Side-chain requirements of a nanobody directed at the Trp operon repressor

The site considered here, on the Trp operon repressor from Fastidiosibacteraceae, poses a problem of mixed chemistry. Aliphatic side chains lie among acidic residues and glutamines, partly on helices and partly in loops, so a binder must cover nonpolar surface without depriving the neighboring polar groups of partners. All structures below are predicted, and every verdict on binding is computed from them rather than measured.

The target sequence, possibly a single domain, is: MIMESNWKSLVKLLQQTNDETEMTKLLDFLFTLEEKHQISNRYALAELMILGEKPQREIAKNLGVSISTVTRCSNALKVLPDEIKQKFIQPQSQKS

The starting nanobody, and first lead, is: EVQLVESGGGLVQAGGSLRLSCVASGITGGLYGMAWYRQPPGNERDWVATILRYATLYADSVKGRFTVSRDNAKNTLYLQMNSLEPEDTATYYCWDYRRKIWGQGTLVTVSS

Structure prediction before any mutation:
Amino acid sequence: MIMESNWKSLVKLLQQTNDETEMTKLLDFLFTLEEKHQISNRYALAELMILGEKPQREIAKNLGVSISTVTRCSNALKVLPDEIKQKFIQPQSQKS
Amino acid sequence: EVQLVESGGGLVQAGGSLRLSCVASGITGGLYGMAWYRQPPGNERDWVATILRYATLYADSVKGRFTVSRDNAKNTLYLQMNSLEPEDTATYYCWDYRRKIWGQGTLVTVSS
């Protein structure tokens, strides 16, 4: 309720932040180092699991994450819409 | 050297069907990690469908109407488009995630 309203307000703030430097400063304020580490690992894990080219055990070893972390990500990916999955593996704009 | 060449575009009536091909020259080991995108006139390139080694993904706007498939013997990626609508009018491109290359595109025009 109040937590859900605060969450929606945070999502809107992030949606309105287009500059990478400003986004970094916001995320640095909002997250502890441990939280940033966990989210970054979740991002990297999700990308590799969506691609599906390596066994989960190899992915866990390469990223230094536990099997339980891999299992939680796999379960979360089962309910993720295709359009959101694609964002993890979409073409990136290349800078000159 | 790897190149992607799309073909099969053309003019089709609403409700019709069309199959696009993307021939991937210079690739060995099969086609995976590839996608179809489309660019409507005057708009940005939108994602359509992705084929991975063990899964396929579709944009909500095409789910149930479009099917991506591959023929590894011919090094060809296909996009079967059914129940076409005027909003599907676009230049369609194939994209290879592993090699980070685009094809030149093939134009699909759906008339009402």
């Amino acid at each position: 309720m109040i937590m859900e309203s605060n969450w929606k307000s945070l999502v809107k703030l992030l949606q309105q932040t287009n500059d990478e430097t400003e986004m970094t400063k916001l995320l640095d304020f909002l997250f502890t180092l441990e939280e940033k580490h966990q989210i970054s690992n979740r991002y990297a894990l999700a990308e590799l699991m969506i691609l599906g080219e390596k066994p989960q055990r190899e992915i866990a070893k390469n990223l230094g994450v536990s099997i339980s972390t891999v299992t939680r990500c796999s379960n979360a990916l089962k309910v993720l819409p295709d359009e959101i999955k694609q964002k993890f593996i979409q073409p990136q704009s290349q800078k000159s | 050297e790897v190149q992607l060449v799309e073909s099969g575009g053309g003019l089709v009536q609403a409700g019709g069907s069309l199959r696009l091909s993307c021939v991937a020259s210079g690739i060995t080991g099969g086609l995976y990690g590839m996608a179809w995108y489309r660019q409507p006139p005057g708009n940005e390139r939108d994602w359509v469908a992705t084929i991975l080694r063990y899964a396929t993904l579709y944009a909500d706007s095409v789910k149930g109407r479009f099917t991506v498939s591959r023929d590894n013997a011919k090094n060809t990626l296909y996009l079967q488009m059914n129940s076409l609508e005027p909003e599907d009018t676009a230049t369609y491109y194939c994209w290879d995630y592993r090699r980070k290359i685009w094809g030149q595109g093939t134009l699909v025009t759906v008339s009402s």

Numbering is sequential along each chain and follows no antibody scheme. Every replacement is in the binder, and each mutant is made from the current lead and compared with it.

In the starting model, the binder's L52 and Y97 meet the target's aliphatic patch of I50, L51 and I89, while binder Y37, W95 and W102 surround target P91. Binder Y37, W47 and T50 hydrogen-bond to target Q86, and binder K63 and R98 form salt bridges with target D82 and E53, respectively.

(1) When L57R is put into the binder, predicted affinity falls. In CDR2, L57 rests against the target's helical D82 and K85, whereas the mutant cannot be placed reliably. Arginine might pair with the aspartate, but it also brings positive charge toward the lysine and probably fits less well than compact leucine.

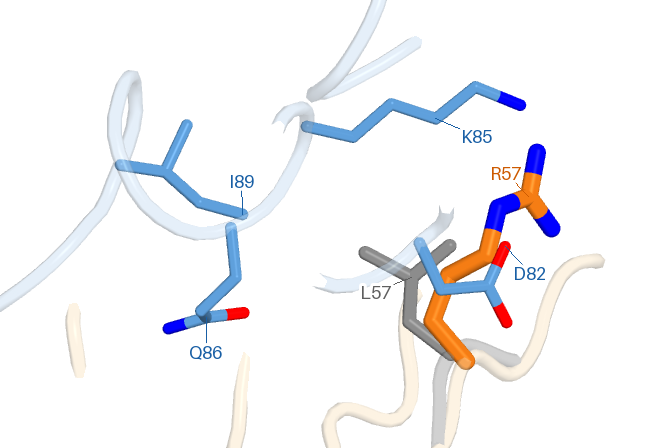
L57R laid onto the earlier pose near target D82, K85, Q86 and I89, with the old side chain gray, the new one orange and target residues blue. Dashes in these pictures mark polar contacts in a single prediction; only those that persist from model to model count as bonds in the text.

(2) Mutant L52I/L57I behaves in the model as a severely compromised binder. The two CDR2 leucines cover target I50 and L51, and D82 and K85, respectively; with isoleucines, no dependable complex emerges. Since size and hydrophobicity are conserved, branching nearer the backbone may be responsible, although the two positions cannot be separated.

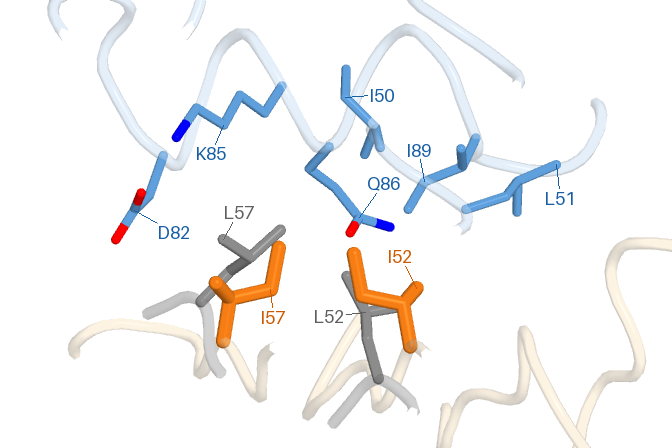
L52I/L57I with target I50, L51, D82, K85 and I89.

(3) With L57Y, computed binding deteriorates sharply. Leucine's contacts with target D82 and K85 give way to an uncertain placement, suggesting that a long, rigid ring is poorly accommodated against this helix.

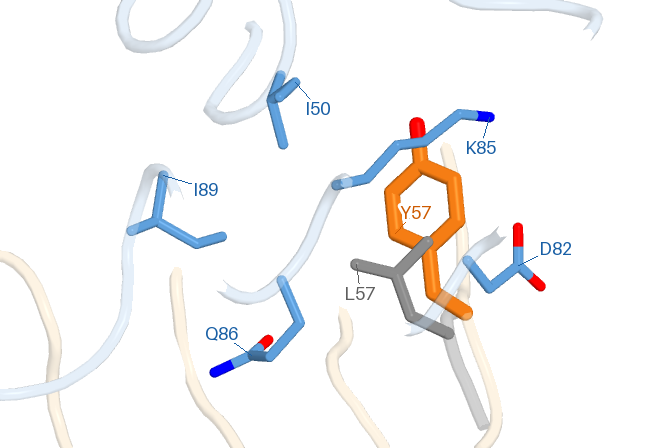
L57Y beside target D82, K85, Q86 and I89.

(4) Introducing G33P gives tighter predicted binding. The CDR1 glycine makes no persistent contact, but proline lies against target L51 and E53. Its ring adds nonpolar surface and may also stiffen the loop. The gain comes despite the loss of the hydrogen bonds from binder Y37, W47 and T50 to target Q86. This mutant becomes the current lead.

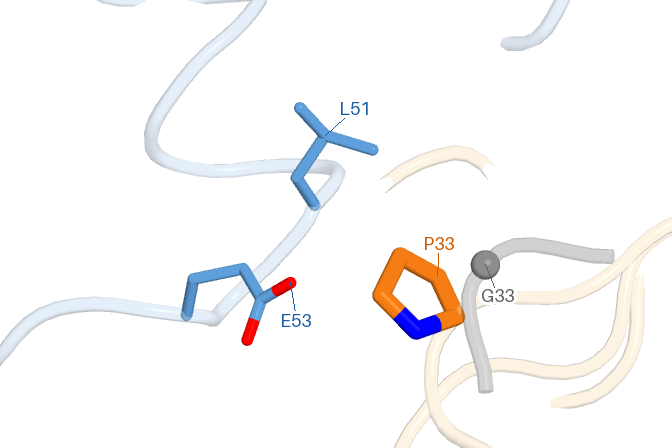
G33P with target L51 and E53.

(5) When L57R/R98Y is placed in this lead, predicted affinity drops. The binder adopts another pose, in which R57 leaves target D82 and K85 to hydrogen-bond with N41 and touch L63. In CDR3, position 98 trades its salt bridge with target E53 for contact with L51. The new contacts apparently do not compensate for the original arrangement.

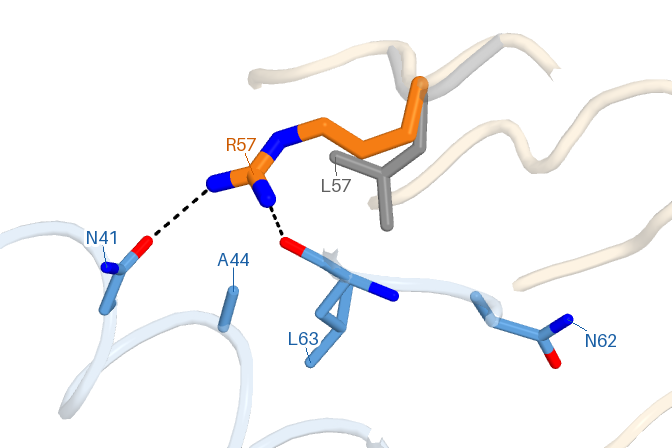
L57R near target N41, A44, N62 and L63, with the old binder laid onto the new pose.

(6) Mutant L52F/L57Y is modelled as a much poorer binder. In the lead, L52 touches target I50 and L57 touches D82 and K85, but the aromatic pair yields no credible complex. Because L57Y is damaging alone in the starting design, this says little about phenylalanine at 52.

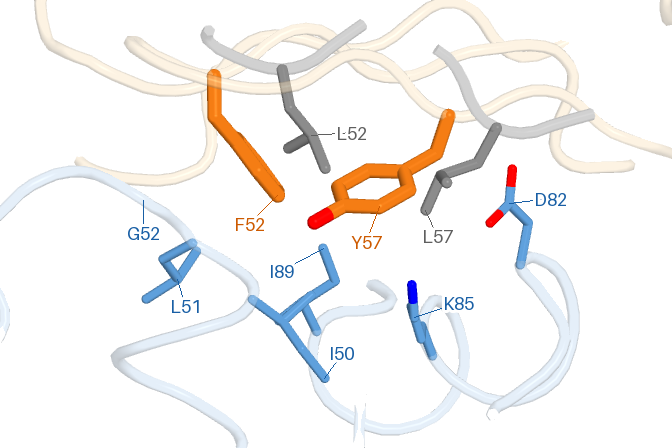
L52F/L57Y among target I50, L51, D82, K85 and I89.

(7) For L57Y alone, now alongside P33, computed binding weakens. The tyrosine settles against target A44 and L63 in a different pose, giving up leucine's place at D82 and K85. This again suggests a poor fit of the ring at the original site.

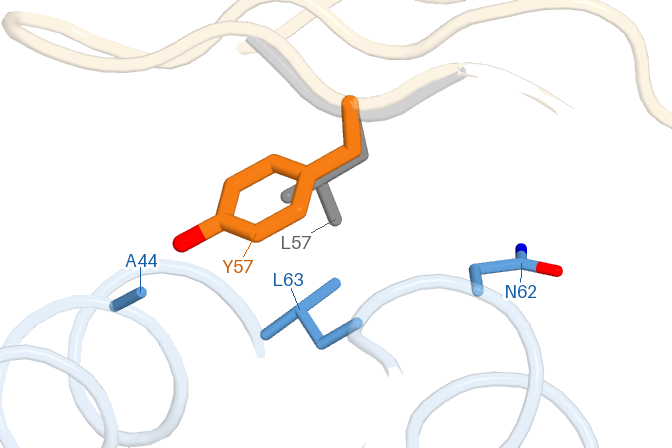
L57Y near target A44, N62 and L63, with the old binder laid onto the new pose.

(8) Introducing T50Y leads to looser predicted binding. The CDR2 threonine only grazes target I89, whereas tyrosine contacts L48, N62 and L63 and hydrogen-bonds to N62. These contacts belong to an altered pose, so the larger residue probably displaces the binder instead of filling a gap.

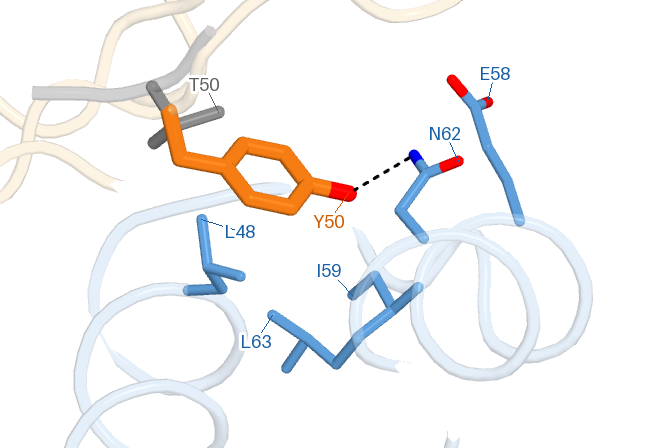
T50Y with target L48, N62 and L63, the old binder being laid onto the new pose.

(9) When L57F/R98E enters the binder, predicted affinity falls steeply. The lead's L57 contacts with target D82 and K85 and its R98 salt bridge to target E53 give way to an unresolved complex. Ring bulk and charge reversal could each contribute.

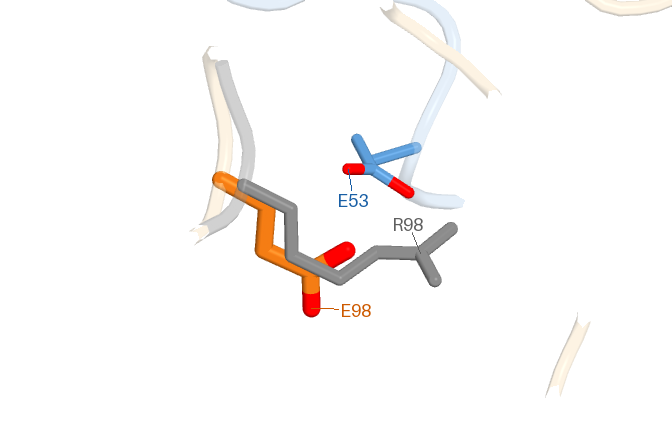
R98E beside target E53, with the mutant laid onto the earlier pose.

(10) Mutant P33A is computed to be roughly equivalent to the current lead. Alanine only brushes target L51 and E53, which proline contacts more fully. Elsewhere, binder R53 gains a salt bridge to target E53, and binder D60 loses its packing against target E83. Proline's ring thus appears dispensable, perhaps because either residue restrains the backbone more than glycine does. The lead keeps P33.

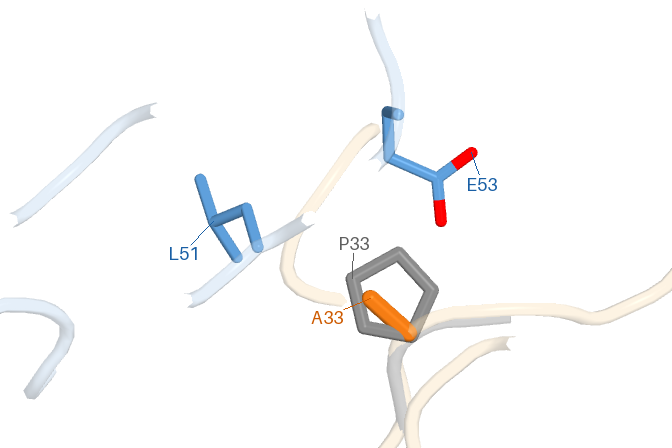
P33A with target L51 and E53.

(11) With Y97F, modelled binding deteriorates greatly. This CDR3 tyrosine lies against target L51 and I89, and removing only its hydroxyl leaves the pose undetermined. The hydroxyl may matter through the hydrogen bond to target E47 seen in the starting design, but that bond is not evident in the current lead, so the contacts do not fully explain the loss.

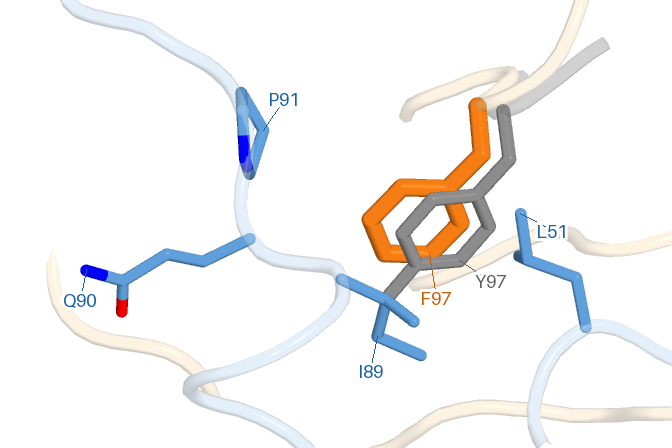
Y97F laid onto the earlier pose near target L51, I89, Q90 and P91.

(12) Introducing R98M gives far looser predicted binding, with no reliable placement. Methionine retains a long, flexible chain but cannot form arginine's salt bridge to target E53, which suggests that the charge matters in this lead.

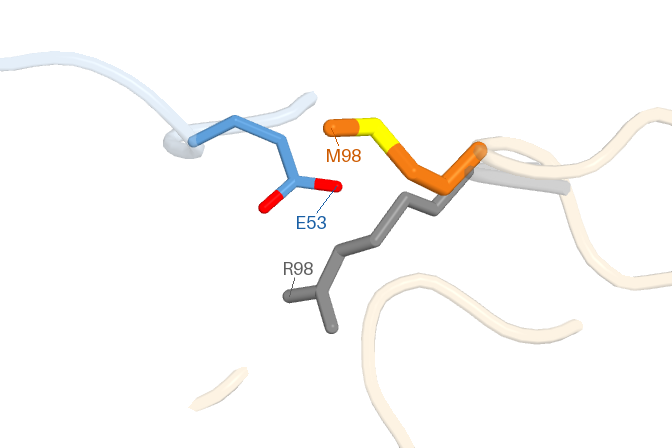
R98M laid onto the earlier pose beside target E53.

(13) When L57H is introduced, expected affinity declines sharply. No trustworthy arrangement succeeds leucine's contacts with target D82 and K85. Histidine is smaller than tyrosine, so size alone seems an insufficient explanation; an aliphatic surface may be needed against the methylene groups of these charged residues.

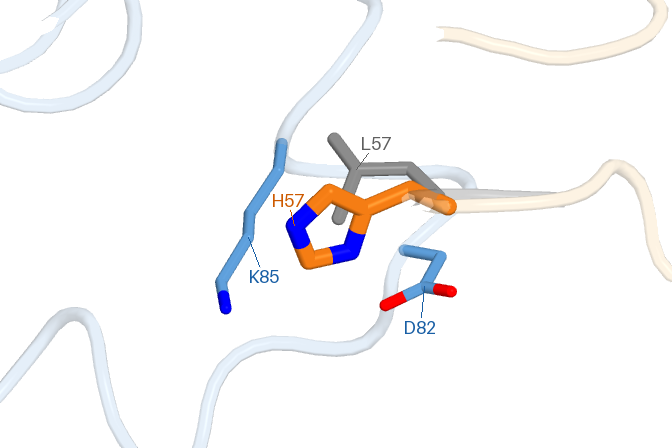
L57H laid onto the earlier pose at target D82 and K85.

(14) Mutant R98E is predicted to be a greatly weakened binder, and its position on the target is uncertain. A carboxylate replaces the cationic partner of target E53, plausibly turning attraction into repulsion. This replacement therefore suffices for a large loss without the L57F that accompanies it in mutant 9.

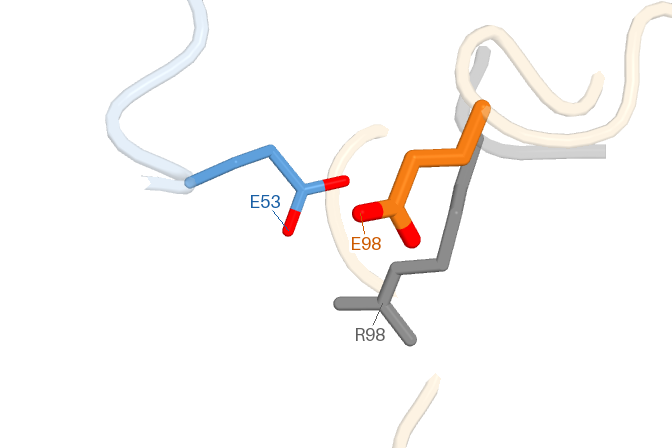
R98E laid onto the earlier pose next to target E53.

(15) With R99Y/K100N, computed binding improves. Neither original CDR3 residue holds a steady contact, nor does Y99, but N100 lies against target Q92 and hydrogen-bonds to its backbone, as suits a short amide beside a loop. Binder W47 and T50 regain their hydrogen bonds to target Q86, and binder L52 reaches target I89. Meanwhile, target E53 loses its contact with P33 and its salt bridge with R98, so that bridge is not required in every setting. N100 is the visible contributor, but neither replacement is tested alone. Both pass into the current lead.

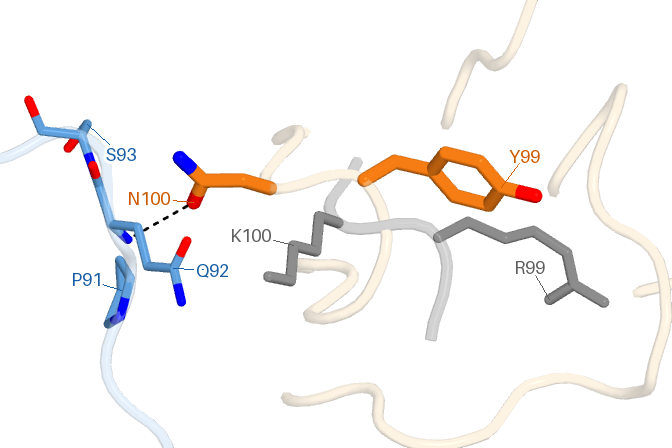
R99Y/K100N beside target P91, Q92 and S93.

(16) Introducing L52W/L57F produces much looser predicted binding. In the lead, L52 touches target I50 and I89, while L57 remains at D82 and K85. The mutant has no well-defined pose, consistent with crowding by one or both rings.

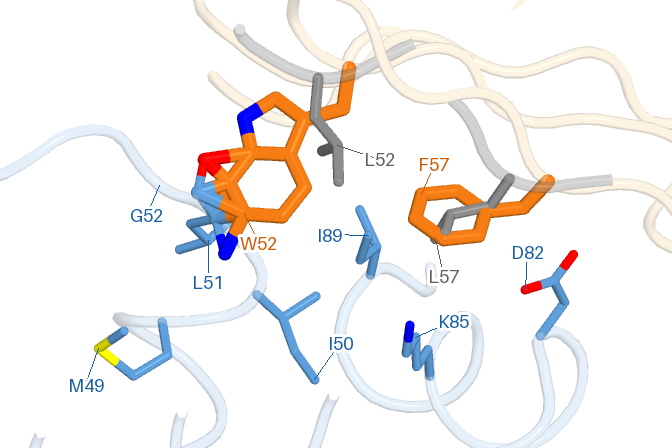
L52W/L57F among target I50, L51, D82, K85 and I89.

(17) When T50E/Y97R is put into the binder, predicted affinity falls a long way, and the pose changes. E50 makes no lasting contact where threonine hydrogen-bonds to target Q86. R97 touches target L51 and E53 but lacks tyrosine's contact with I89 and the hydrogen bond to E47 that this lead displays. Either new charge could be unwelcome near the aliphatic patch.

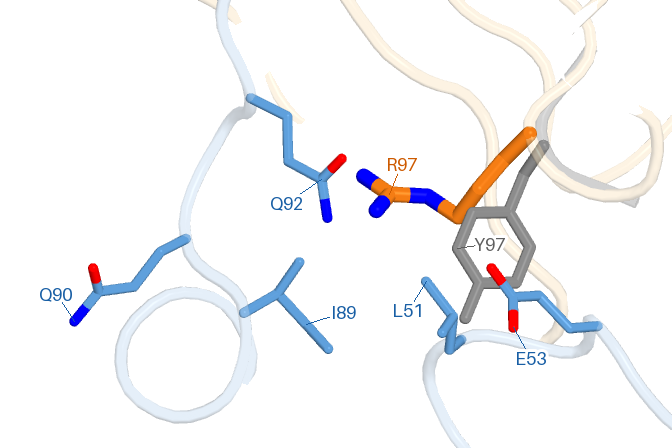
Y97R near target L51, E53 and I89, with the old binder laid onto the new pose.

(18) Mutant Y58P/Y97I behaves in the model as a far weaker binder. In CDR2, Y58 hydrogen-bonds through its backbone to target D82, which proline, lacking an amide hydrogen, scarcely reaches. I97 touches target I89 and P91 but gives up L51 and the bond to E47. Binder W95, N100 and W102 also lose, respectively, contact with target I89, the backbone bond to Q92 and contact with P91. The disturbance is widespread and cannot be assigned to one replacement.

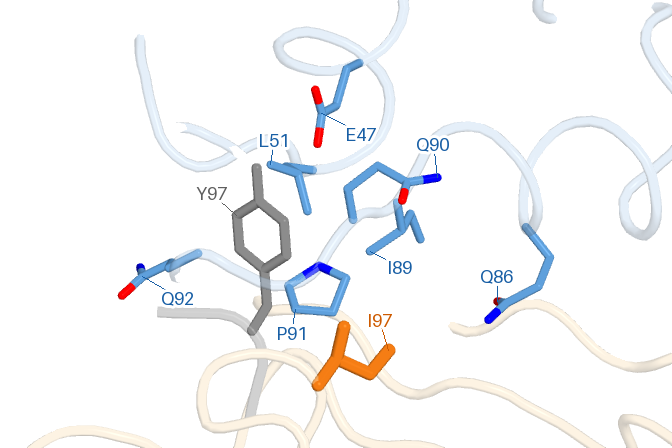
Y97I with target E47, L51, I89 and P91.

(19) With L57T/Y58D, computed binding deteriorates severely, and the complex is not reliably defined. Threonine offers less nonpolar surface than leucine to target D82 and K85. Aspartate could retain the backbone bond of Y58 but brings negative charge near target D82, so either replacement may be at fault.

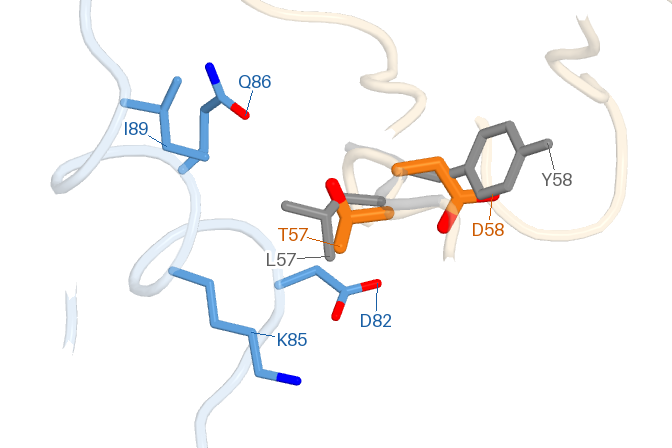
L57T/Y58D near target D82, K85, Q86 and I89.

The best design overall is G33P/R99Y/K100N. It is predicted to bind far better than the starting nanobody, although confidence in its modelled interface is moderate.

Its sequence is: EVQLVESGGGLVQAGGSLRLSCVASGITGGLYPMAWYRQPPGNERDWVATILRYATLYADSVKGRFTVSRDNAKNTLYLQMNSLEPEDTATYYCWDYRYNIWGQGTLVTVSS

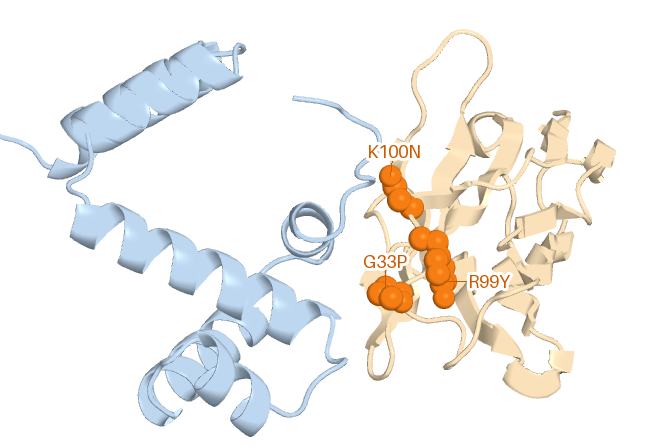
The final complex, with the target pale blue, the binder pale orange and side chains that differ from the start as orange spheres.

For this target, the predictions favor a close-fitting nonpolar core with well-placed polar partners. In the binder, they favor leucine at 57 against target D82 and K85, and tyrosine at 97, whose ring covers target L51 and I89 while its hydroxyl can reach E47. Position 33 does best with proline or alanine beside target L51. Small, polar T50 suits target Q86, and N100, introduced with Y99, engages the backbone of target Q92. L52 and Y58 are worth retaining, although they are varied only in combination. Arginine remains the preferred residue at 98, even though binder R53 supplies the final salt bridge to target E53. Binder W47, D60 and K63 along the target's D82–Q86 helix, and binder Y37, W95 and W102 around target P91, complete the interface but are untested. The predictions disfavor rings or arginine at 57, tyrosine at 50, loss of the hydroxyl at 97, and methionine or glutamate at 98.